Designing an antibody against a UPF0033 domain protein

The target is a UPF0033 domain-containing protein from unclassified Candidatus Rokubacteria, and the sequence here may be one domain of it.

Target sequence: MPLGTDRKIDCLGLFCPVPILRVRDAMRQMQPGQVLEMISDDPASPADMQGWAARSGHELLEIDRTGAAFRFVVRKSR

The binder is an antibody Fv, which starts as: VH: QVQLTESGPGLVAPSQSLSITCTVSGFSLTSYRVHWVRQPPGKGLEWLVVIYYNGATRYNSALKSRLSISKDNSKSQVFLKMNSLQTDDTAMYYCARLDYDDYWGQGTTLTVSS VL: DIELTQSPATLSVTPGDSVSLSCRASQSIFGFLHWYQQKSHESPRLLIKYATELVSGIPSRFSGSGSGTDFTLSINSVETEDFGMYFCQQAYKFPLTFGGGTKLEIK

Folding the sequences together gives this model.
Amino acid sequence: MPLGTDRKIDCLGLFCPVPILRVRDAMRQMQPGQVLEMISDDPASPADMQGWAARSGHELLEIDRTGAAFRFVVRKSR
Amino acid sequence: QVQLTESGPGLVAPSQSLSITCTVSGFSLTSYRVHWVRQPPGKGLEWLVVIYYNGATRYNSALKSRLSISKDNSKSQVFLKMNSLQTDDTAMYYCARLDYDDYWGQGTTLTVSS
Amino acid sequence: DIELTQSPATLSVTPGDSVSLSCRASQSIFGFLHWYQQKSHESPRLLIKYATELVSGIPSRFSGSGSGTDFTLSINSVETEDFGMYFCQQAYKFPLTFGGGTKLEIK
């Protein structure tokens, strides 16, 4: 079990841009400093998450790959 | 201007293979994903497959064992192949760019008949 | 797979009537629903994206509403060019799926 994960959302099977939009919506309900984990298998998700994190100012801590799936760990900055 | 154009064999016998080509213009295949969708006569639309700008693919699982998709970015062409054709594969086949703005080809008819 | 159920299957109307077409999803797709028009022997034409967003160049008599599982396409004062098939499509989850369609025909 990863330590420090405050929210988990499962985006397996979801079509781009749905995973990024779910991350954005979840972040609105979180406090600064909290950590969100998201799992997706849409091929566009790694590039989308990197772009979104850069524009939003939230910190993308990890991108891990397991087969066709990607695991993202993001810290809310504000 | 964005255009997609399908070309295929028209008539094919059962058990044979289909190969249809989508030629695109007005955009790069390295920037946009392209979908294939079919429509049997008088029926609704069925999504088949998508190929992403980086070559990654996602297939409709009901047809995955019979479908393959590939592309040639430099020729602006996307290729759909389908094996083991049956009469119920008779349909109009479209390629489409289904992102923020939709663009559809005019379609190409495939008839599977003995 | 997410099933989209459109109703009614056929609407027979006179030009000038206002109509509403229904699309119901088998699970929540939030707002990830698109509406298409298809005339005989033509490719689908996108009318409404993301449930409510009118596509550039589409007449303002078309509008979309709904979220979650229940969606509506409305046509205010149908014109003769509007007759044809209408499909909803979900863009939430693989595989992408379409509704069975509603035929809008002249009475």

The site on the target spans two patches of loop and helix. One is largely hydrophobic, with Leu14, Phe15, Val18 and Leu21. The other sets the acidic Asp41 and Asp42 beside Pro43 and Ala44.

Residues are numbered sequentially along each chain, without an antibody numbering scheme. Each trial is compared with the parent sequence, the best design up to that point. All structures and binding outcomes here are computed, not measured.

Problem 1. Which direction does predicted binding move with heavy-chain Tyr52Ile and light-chain Tyr50Ala?

Solution. Steeply downward. In the parent sequence, heavy-chain Tyr52 hydrogen-bonds to the target's Asp42 and rests against Asp42, Pro43 and Ala44, while light-chain Tyr50 only grazes the target's Pro17. The variant cannot be placed reliably, so its contacts are unknown. Isoleucine has neither ring nor hydroxyl, which makes position 52 the likelier culprit, though the trial does not separate the changes. Both are dropped.

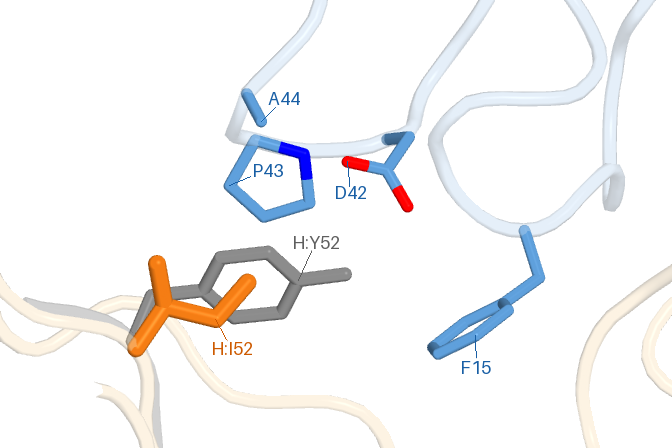
Heavy-chain Tyr52Ile is overlaid on the parent pose, with the old side chain gray, the new one orange, and target Phe15, Asp42, Pro43 and Ala44 blue. Only one of the repeated predictions is pictured each time, with dashes for its possible hydrogen bonds; the discussion ignores those that don't recur across predictions.

Problem 2. Do heavy-chain Arg58His and light-chain Phe94Val and Leu96Met compromise binding?

Solution. Yes, predicted binding is severely compromised, and the parent sequence stays. Heavy-chain Arg58 ordinarily hydrogen-bonds to the backbone of target Asp41 and touches Pro43. Light-chain Phe94 and Leu96 both lie against target Phe15, and Phe94 also meets Leu14 and bonds backbone to backbone with Gly13. No dependable complex emerges for the variant. Histidine may be too short to replace arginine, or the fit around Phe15 may suffer.

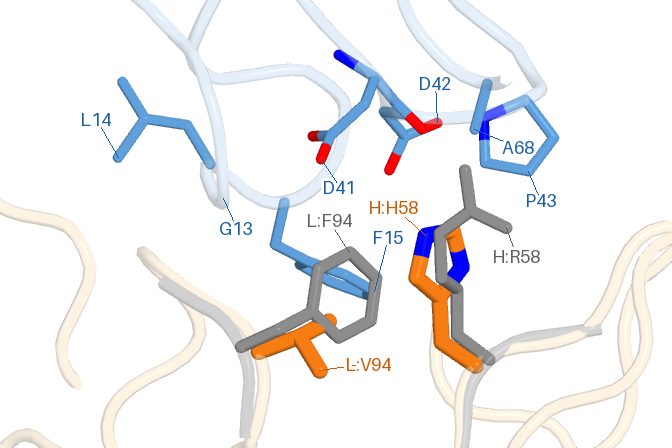
Light-chain Phe94Val and heavy-chain Arg58His are overlaid on the parent pose near target Gly13 to Phe15 and Asp41 to Pro43.

Problem 3. What verdict would you give heavy-chain Tyr52Ser with light-chain Lys93Met and Phe94Val?

Solution. Very unfavourable; predicted binding falls a long way, and nothing is kept. Serine has a hydroxyl, but lacks the reach and flat surface that heavy-chain Tyr52 offers target Asp42 and Pro43. Light-chain Lys93 and Phe94, both in contact with target Leu14, change too. With no trustworthy model of the new contacts, we cannot divide the blame.

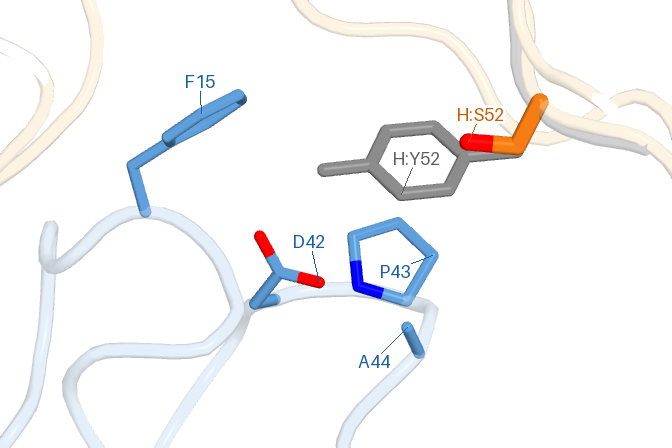
Heavy-chain Tyr52Ser is overlaid on the parent pose beside target Phe15, Asp42, Pro43 and Ala44.

Problem 4. After heavy-chain Tyr52Arg and Tyr53Leu and light-chain Phe94Tyr, does the antibody bind more or less avidly?

Solution. Far less avidly, the prediction says, so the parent sequence stands. Arginine might seem a natural partner for target Asp42, but these changes remove both heavy-chain rings that touch target Ala44. They also add a hydroxyl to the light-chain ring beside target Leu14 and Phe15. The new arrangement is uncertain, but an opposite charge is apparently not enough to make up for the rest.

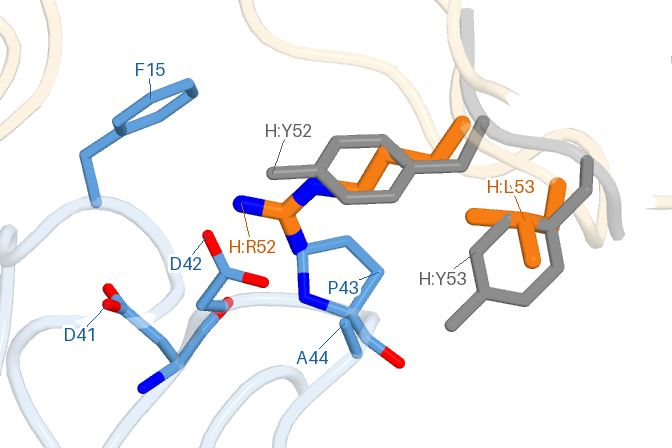
Heavy-chain Tyr52Arg and Tyr53Leu are overlaid on the parent pose near target Phe15 and Asp41 to Ala44.

Problem 5. Up, down, or flat: how does heavy-chain Gly55Asp affect predicted binding?

Solution. Essentially flat. This position lies in the second heavy-chain binding loop, but neither glycine nor aspartate keeps hold of the target. A salt bridge appears elsewhere, between heavy-chain Arg33 and target Asp42, without evident benefit. The change is not carried forward.

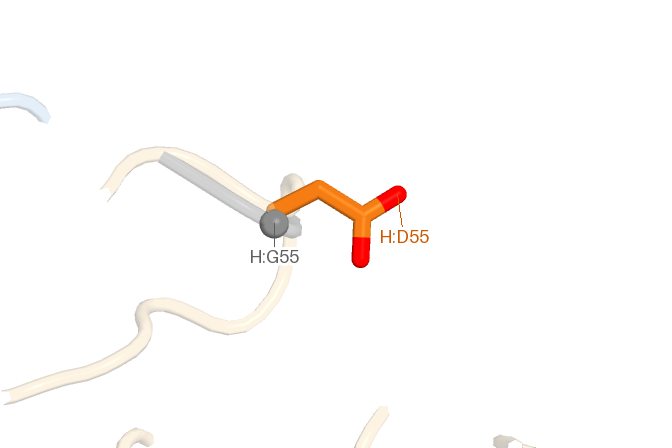
Heavy-chain Gly55Asp is shown with no target residue near enough to draw.

Problem 6. With light-chain Val55Ala, Lys93Arg and Phe94Thr, does the antibody gain or lose affinity compared with the parent sequence?

Solution. It gains predicted affinity, and all three changes enter the parent sequence. Light-chain Arg93 keeps lysine's contact with target Leu14 and adds a hydrogen bond to the backbone of Leu12, a task suited to its long, donor-rich side chain. Light-chain Thr94 gives up target Leu14 but retains the contact with Phe15 and the backbone bond to Gly13. Light-chain position 55 makes no lasting contact in either form.

Elsewhere, heavy-chain Arg58 trades its bond to the backbone of target Asp41 for a salt bridge with that residue, bonds to the Leu14 backbone and leans on Asp42. Light-chain Ala91 eases off target Phe15. Perhaps the smaller threonine makes room for Arg58, but no single change can take the credit.

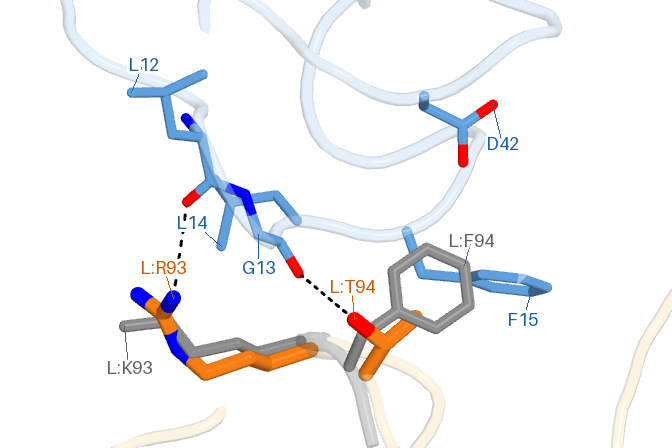
Light-chain Phe94Thr and Lys93Arg are shown with target Leu12 to Phe15 and Asp42.

Problem 7. Which direction does predicted binding move with light-chain Ile29Val?

Solution. Nowhere; it stays about flat. This residue in the first light-chain binding loop has no stable contact with the target before or after, so trimming one carbon plausibly matters little. The parent sequence keeps isoleucine.

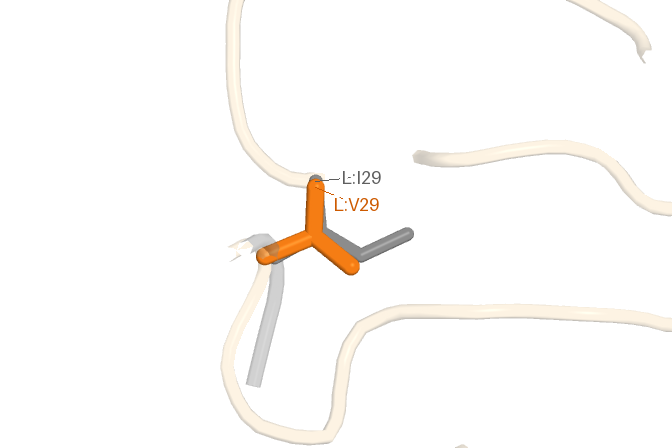
Light-chain Ile29Val is shown with no target residue within drawing range.

Problem 8. Can you tell me if heavy-chain Asp102Asn compromises binding?

Solution. Yes, modelled binding is compromised, and aspartate stays. Neither residue at this position in the third heavy-chain binding loop steadily touches the target, although heavy-chain Arg58 stops leaning on target Asp42. The contacts do not really explain the loss. The negative charge may help indirectly, perhaps by supporting the loop's shape.

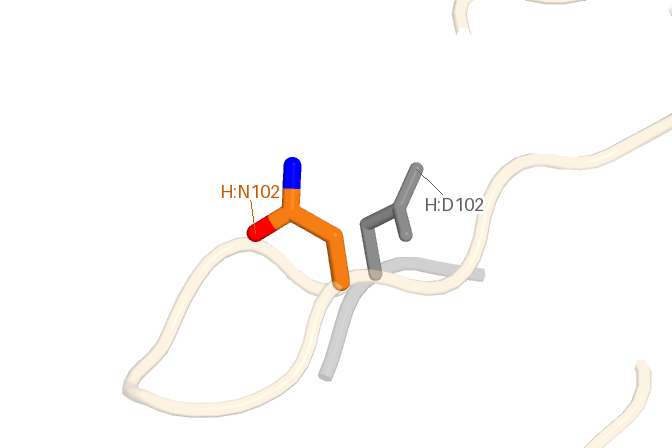
Heavy-chain Asp102Asn is shown with no target residue close enough to include.

Problem 9. What verdict would you give heavy-chain His35Phe with light-chain Leu96Trp?

Solution. Strongly unfavourable; predicted binding plunges, and both changes are discarded. The two original residues sit against target Phe15, and both replacements are larger. Extra aromatic surface helps only where there is room, so crowding is a reasonable guess, as is the loss of histidine's polar nitrogens. The variant yields no reliable structure in which to check.

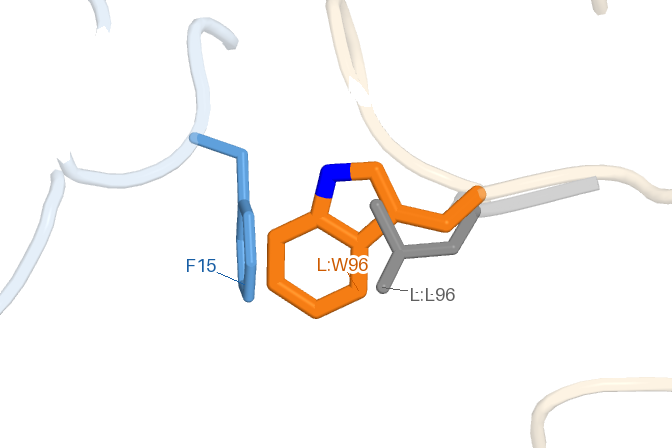
Light-chain Leu96Trp is overlaid on the parent pose beside target Phe15.

Problem 10. After heavy-chain Asn54Ser and Arg58Ile, does the antibody bind more or less avidly?

Solution. Less avidly, it seems from the prediction, so neither is kept. In the parent sequence, heavy-chain Arg58 forms salt bridges with target Asp41 and Asp42, bonds to the Leu14 backbone and lies against Asp42 and Pro43. Isoleucine preserves only the Pro43 contact. Heavy-chain position 54 loses its faint touch on that proline, and heavy-chain Tyr53 leaves target Ala44. Losing arginine's polar contacts is the likeliest cause, though it is not tested alone.

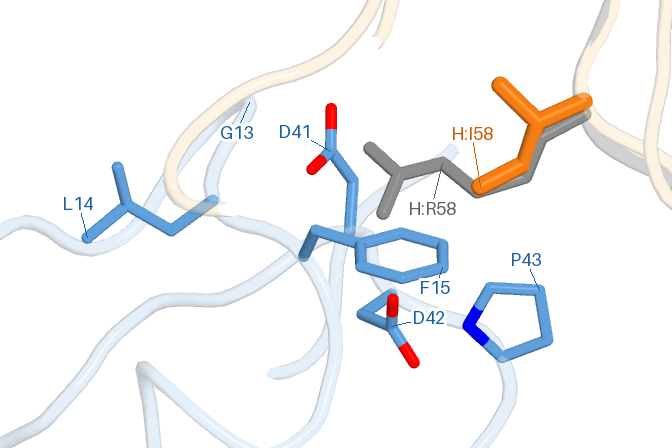
Heavy-chain Arg58Ile is shown with target Gly13 to Phe15 and Asp41 to Pro43.

Problem 11. Up, down, or flat: how do heavy-chain Arg58Tyr and light-chain Arg93Leu and Leu96Lys affect predicted binding?

Solution. Sharply down, leaving the parent sequence in place. No convincing complex is found, so we reason from the old contacts. Tyrosine cannot form heavy-chain Arg58's salt bridges, and leucine's side chain cannot copy light-chain Arg93's bond to target Leu12. Lysine would also bring a charge up against the hydrophobic ring of target Phe15. Any of these could hurt.

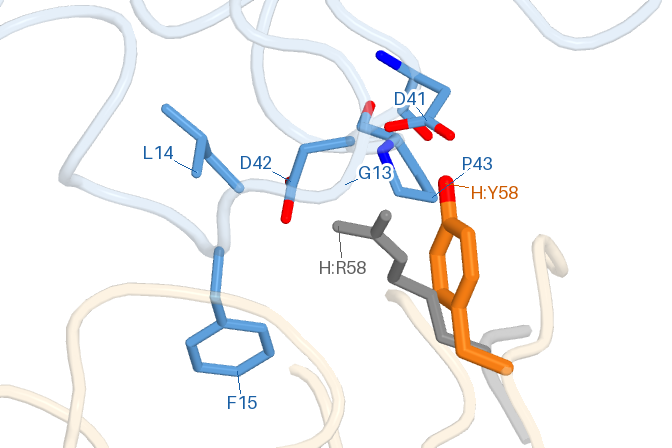
Heavy-chain Arg58Tyr is overlaid on the parent pose near target Gly13 to Phe15 and Asp41 to Pro43.

Problem 12. With heavy-chain Tyr52Glu and Arg58Ala, does the antibody gain or lose affinity?

Solution. It loses a great deal of predicted affinity, and the changes are set aside. Both original residues engage the patch around target Asp42. Alanine removes a positive charge there, while glutamate replaces a ring with a negative charge. Repulsion and lost packing are plausible, although the variant's placement is unresolved.

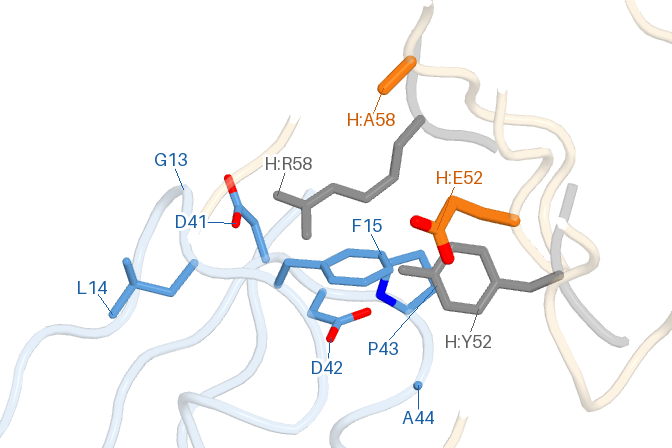
Heavy-chain Tyr52Glu and Arg58Ala are shown with target Gly13 to Phe15 and Asp41 to Ala44.

Problem 13. Which direction does predicted binding move with heavy-chain Arg33Leu and light-chain Ala91Gly?

Solution. Upward, and both changes join the parent sequence. Heavy-chain Arg33 touches target Phe15 and Cys16 and hydrogen-bonds to the Cys16 backbone, whereas leucine touches only Phe15. Light-chain position 91 merely brushes target Phe15 and Val18 either way. Heavy-chain Arg58 returns to the backbone of target Asp41, giving up its Leu14 bond and its packing and salt bridge with Asp42.

Contacts are lost on balance, so they do not explain the gain. Leucine may be cheaper to bury beside Phe15 than a charged arginine, or glycine may let its loop relax.

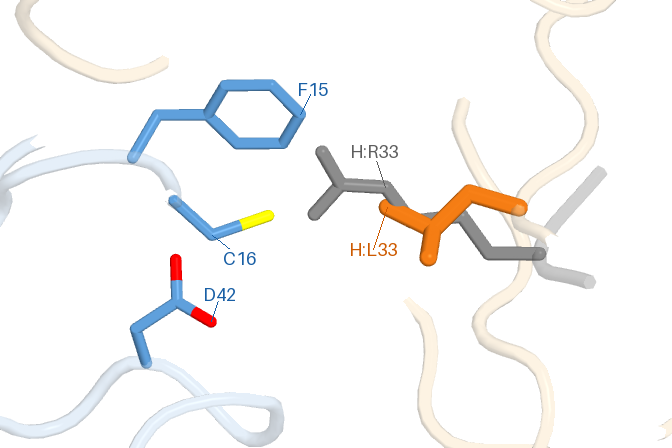
Heavy-chain Arg33Leu is shown with target Phe15, Cys16 and Asp42.

Problem 14. Do heavy-chain Tyr52Pro and Arg58Asn and light-chain Thr94Tyr compromise binding?

Solution. Yes, predicted binding is badly compromised, and none is retained. Proline cannot reproduce heavy-chain Tyr52's hydrogen bond to target Asp42 and may distort the loop. Asparagine may fall short of the target's Asp41 backbone, and tyrosine is much bulkier than the threonine beside target Phe15. These remain inferences, because the variant has no well-defined position on the target.

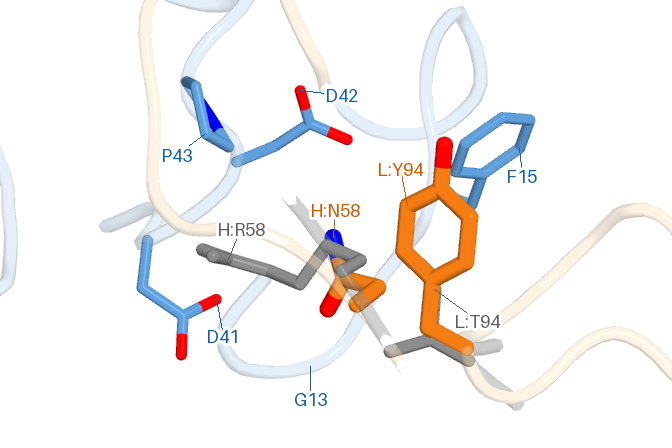
Light-chain Thr94Tyr and heavy-chain Arg58Asn are overlaid on the parent pose near target Gly13, Phe15 and Asp41 to Pro43.

Problem 15. What verdict would you give light-chain Phe30Asp?

Solution. Favourable; predicted binding goes up, and the change is kept. Neither residue makes a persistent contact with the target from this spot in the first light-chain binding loop. Elsewhere, heavy-chain Tyr53 gains a contact with target Ala47, while light-chain Thr94 loses its backbone bond to target Gly13. The gain belongs to this one change, but the contacts leave its cause unclear. A small shift in how the antibody sits is one possibility.

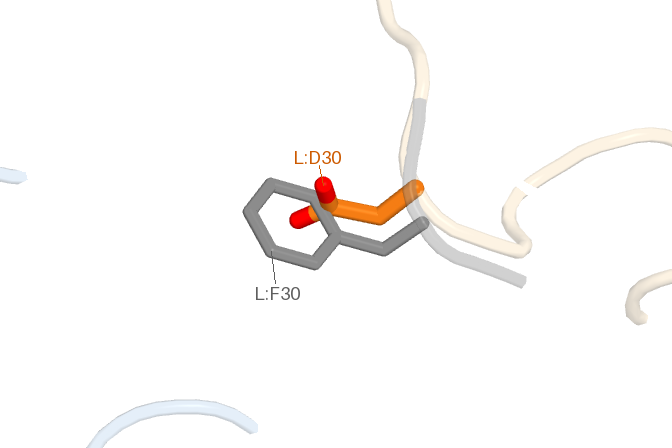
Light-chain Phe30Asp is shown with no target residue near enough to appear.

The best design overall carries heavy-chain Arg33Leu and light-chain Phe30Asp, Val55Ala, Ala91Gly, Lys93Arg and Phe94Thr. It is predicted to bind far better than the starting design, and its interface is modelled with confidence.

Final sequence: VH: QVQLTESGPGLVAPSQSLSITCTVSGFSLTSYLVHWVRQPPGKGLEWLVVIYYNGATRYNSALKSRLSISKDNSKSQVFLKMNSLQTDDTAMYYCARLDYDDYWGQGTTLTVSS VL: DIELTQSPATLSVTPGDSVSLSCRASQSIDGFLHWYQQKSHESPRLLIKYATELASGIPSRFSGSGSGTDFTLSINSVETEDFGMYFCQQGYRTPLTFGGGTKLEIK

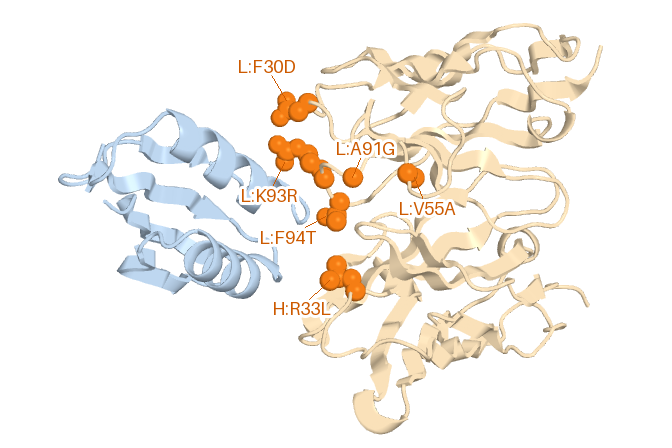
The whole final complex is shown with the target pale blue, the binder pale orange, and side chains that differ from the start as orange spheres.

What, then, does this target want from a binder? At its acidic patch, the predictions favour tyrosine at heavy-chain 52, hydrogen-bonding to target Asp42 and covering Pro43 and Ala44, and arginine at heavy-chain 58, reaching target Asp41. Every trial replacing either fares worse, though always alongside other changes. Heavy-chain Tyr53 and Asn54 add hydrogen bonds to the target backbone at Ala44 and Pro43 respectively, and heavy-chain Ala56 rests on that proline.

Around target Phe15, the predictions favour uncharged side chains of modest size: heavy-chain Leu33 and His35, and light-chain Thr94 and Leu96. The aromatic light-chain Phe32 and Tyr92 together cover target Leu14, Val18 and Leu21, while light-chain Arg93 supplies a long hydrogen-bond donor for the target's Leu12 backbone. Outside direct contact, aspartate is favoured over phenylalanine at light-chain 30 and over asparagine at heavy-chain 102.

As far as combined changes allow a judgement, the predictions argue against adding bulk or charge beside target Phe15, and against taking the tyrosine or the arginine away from the acidic patch.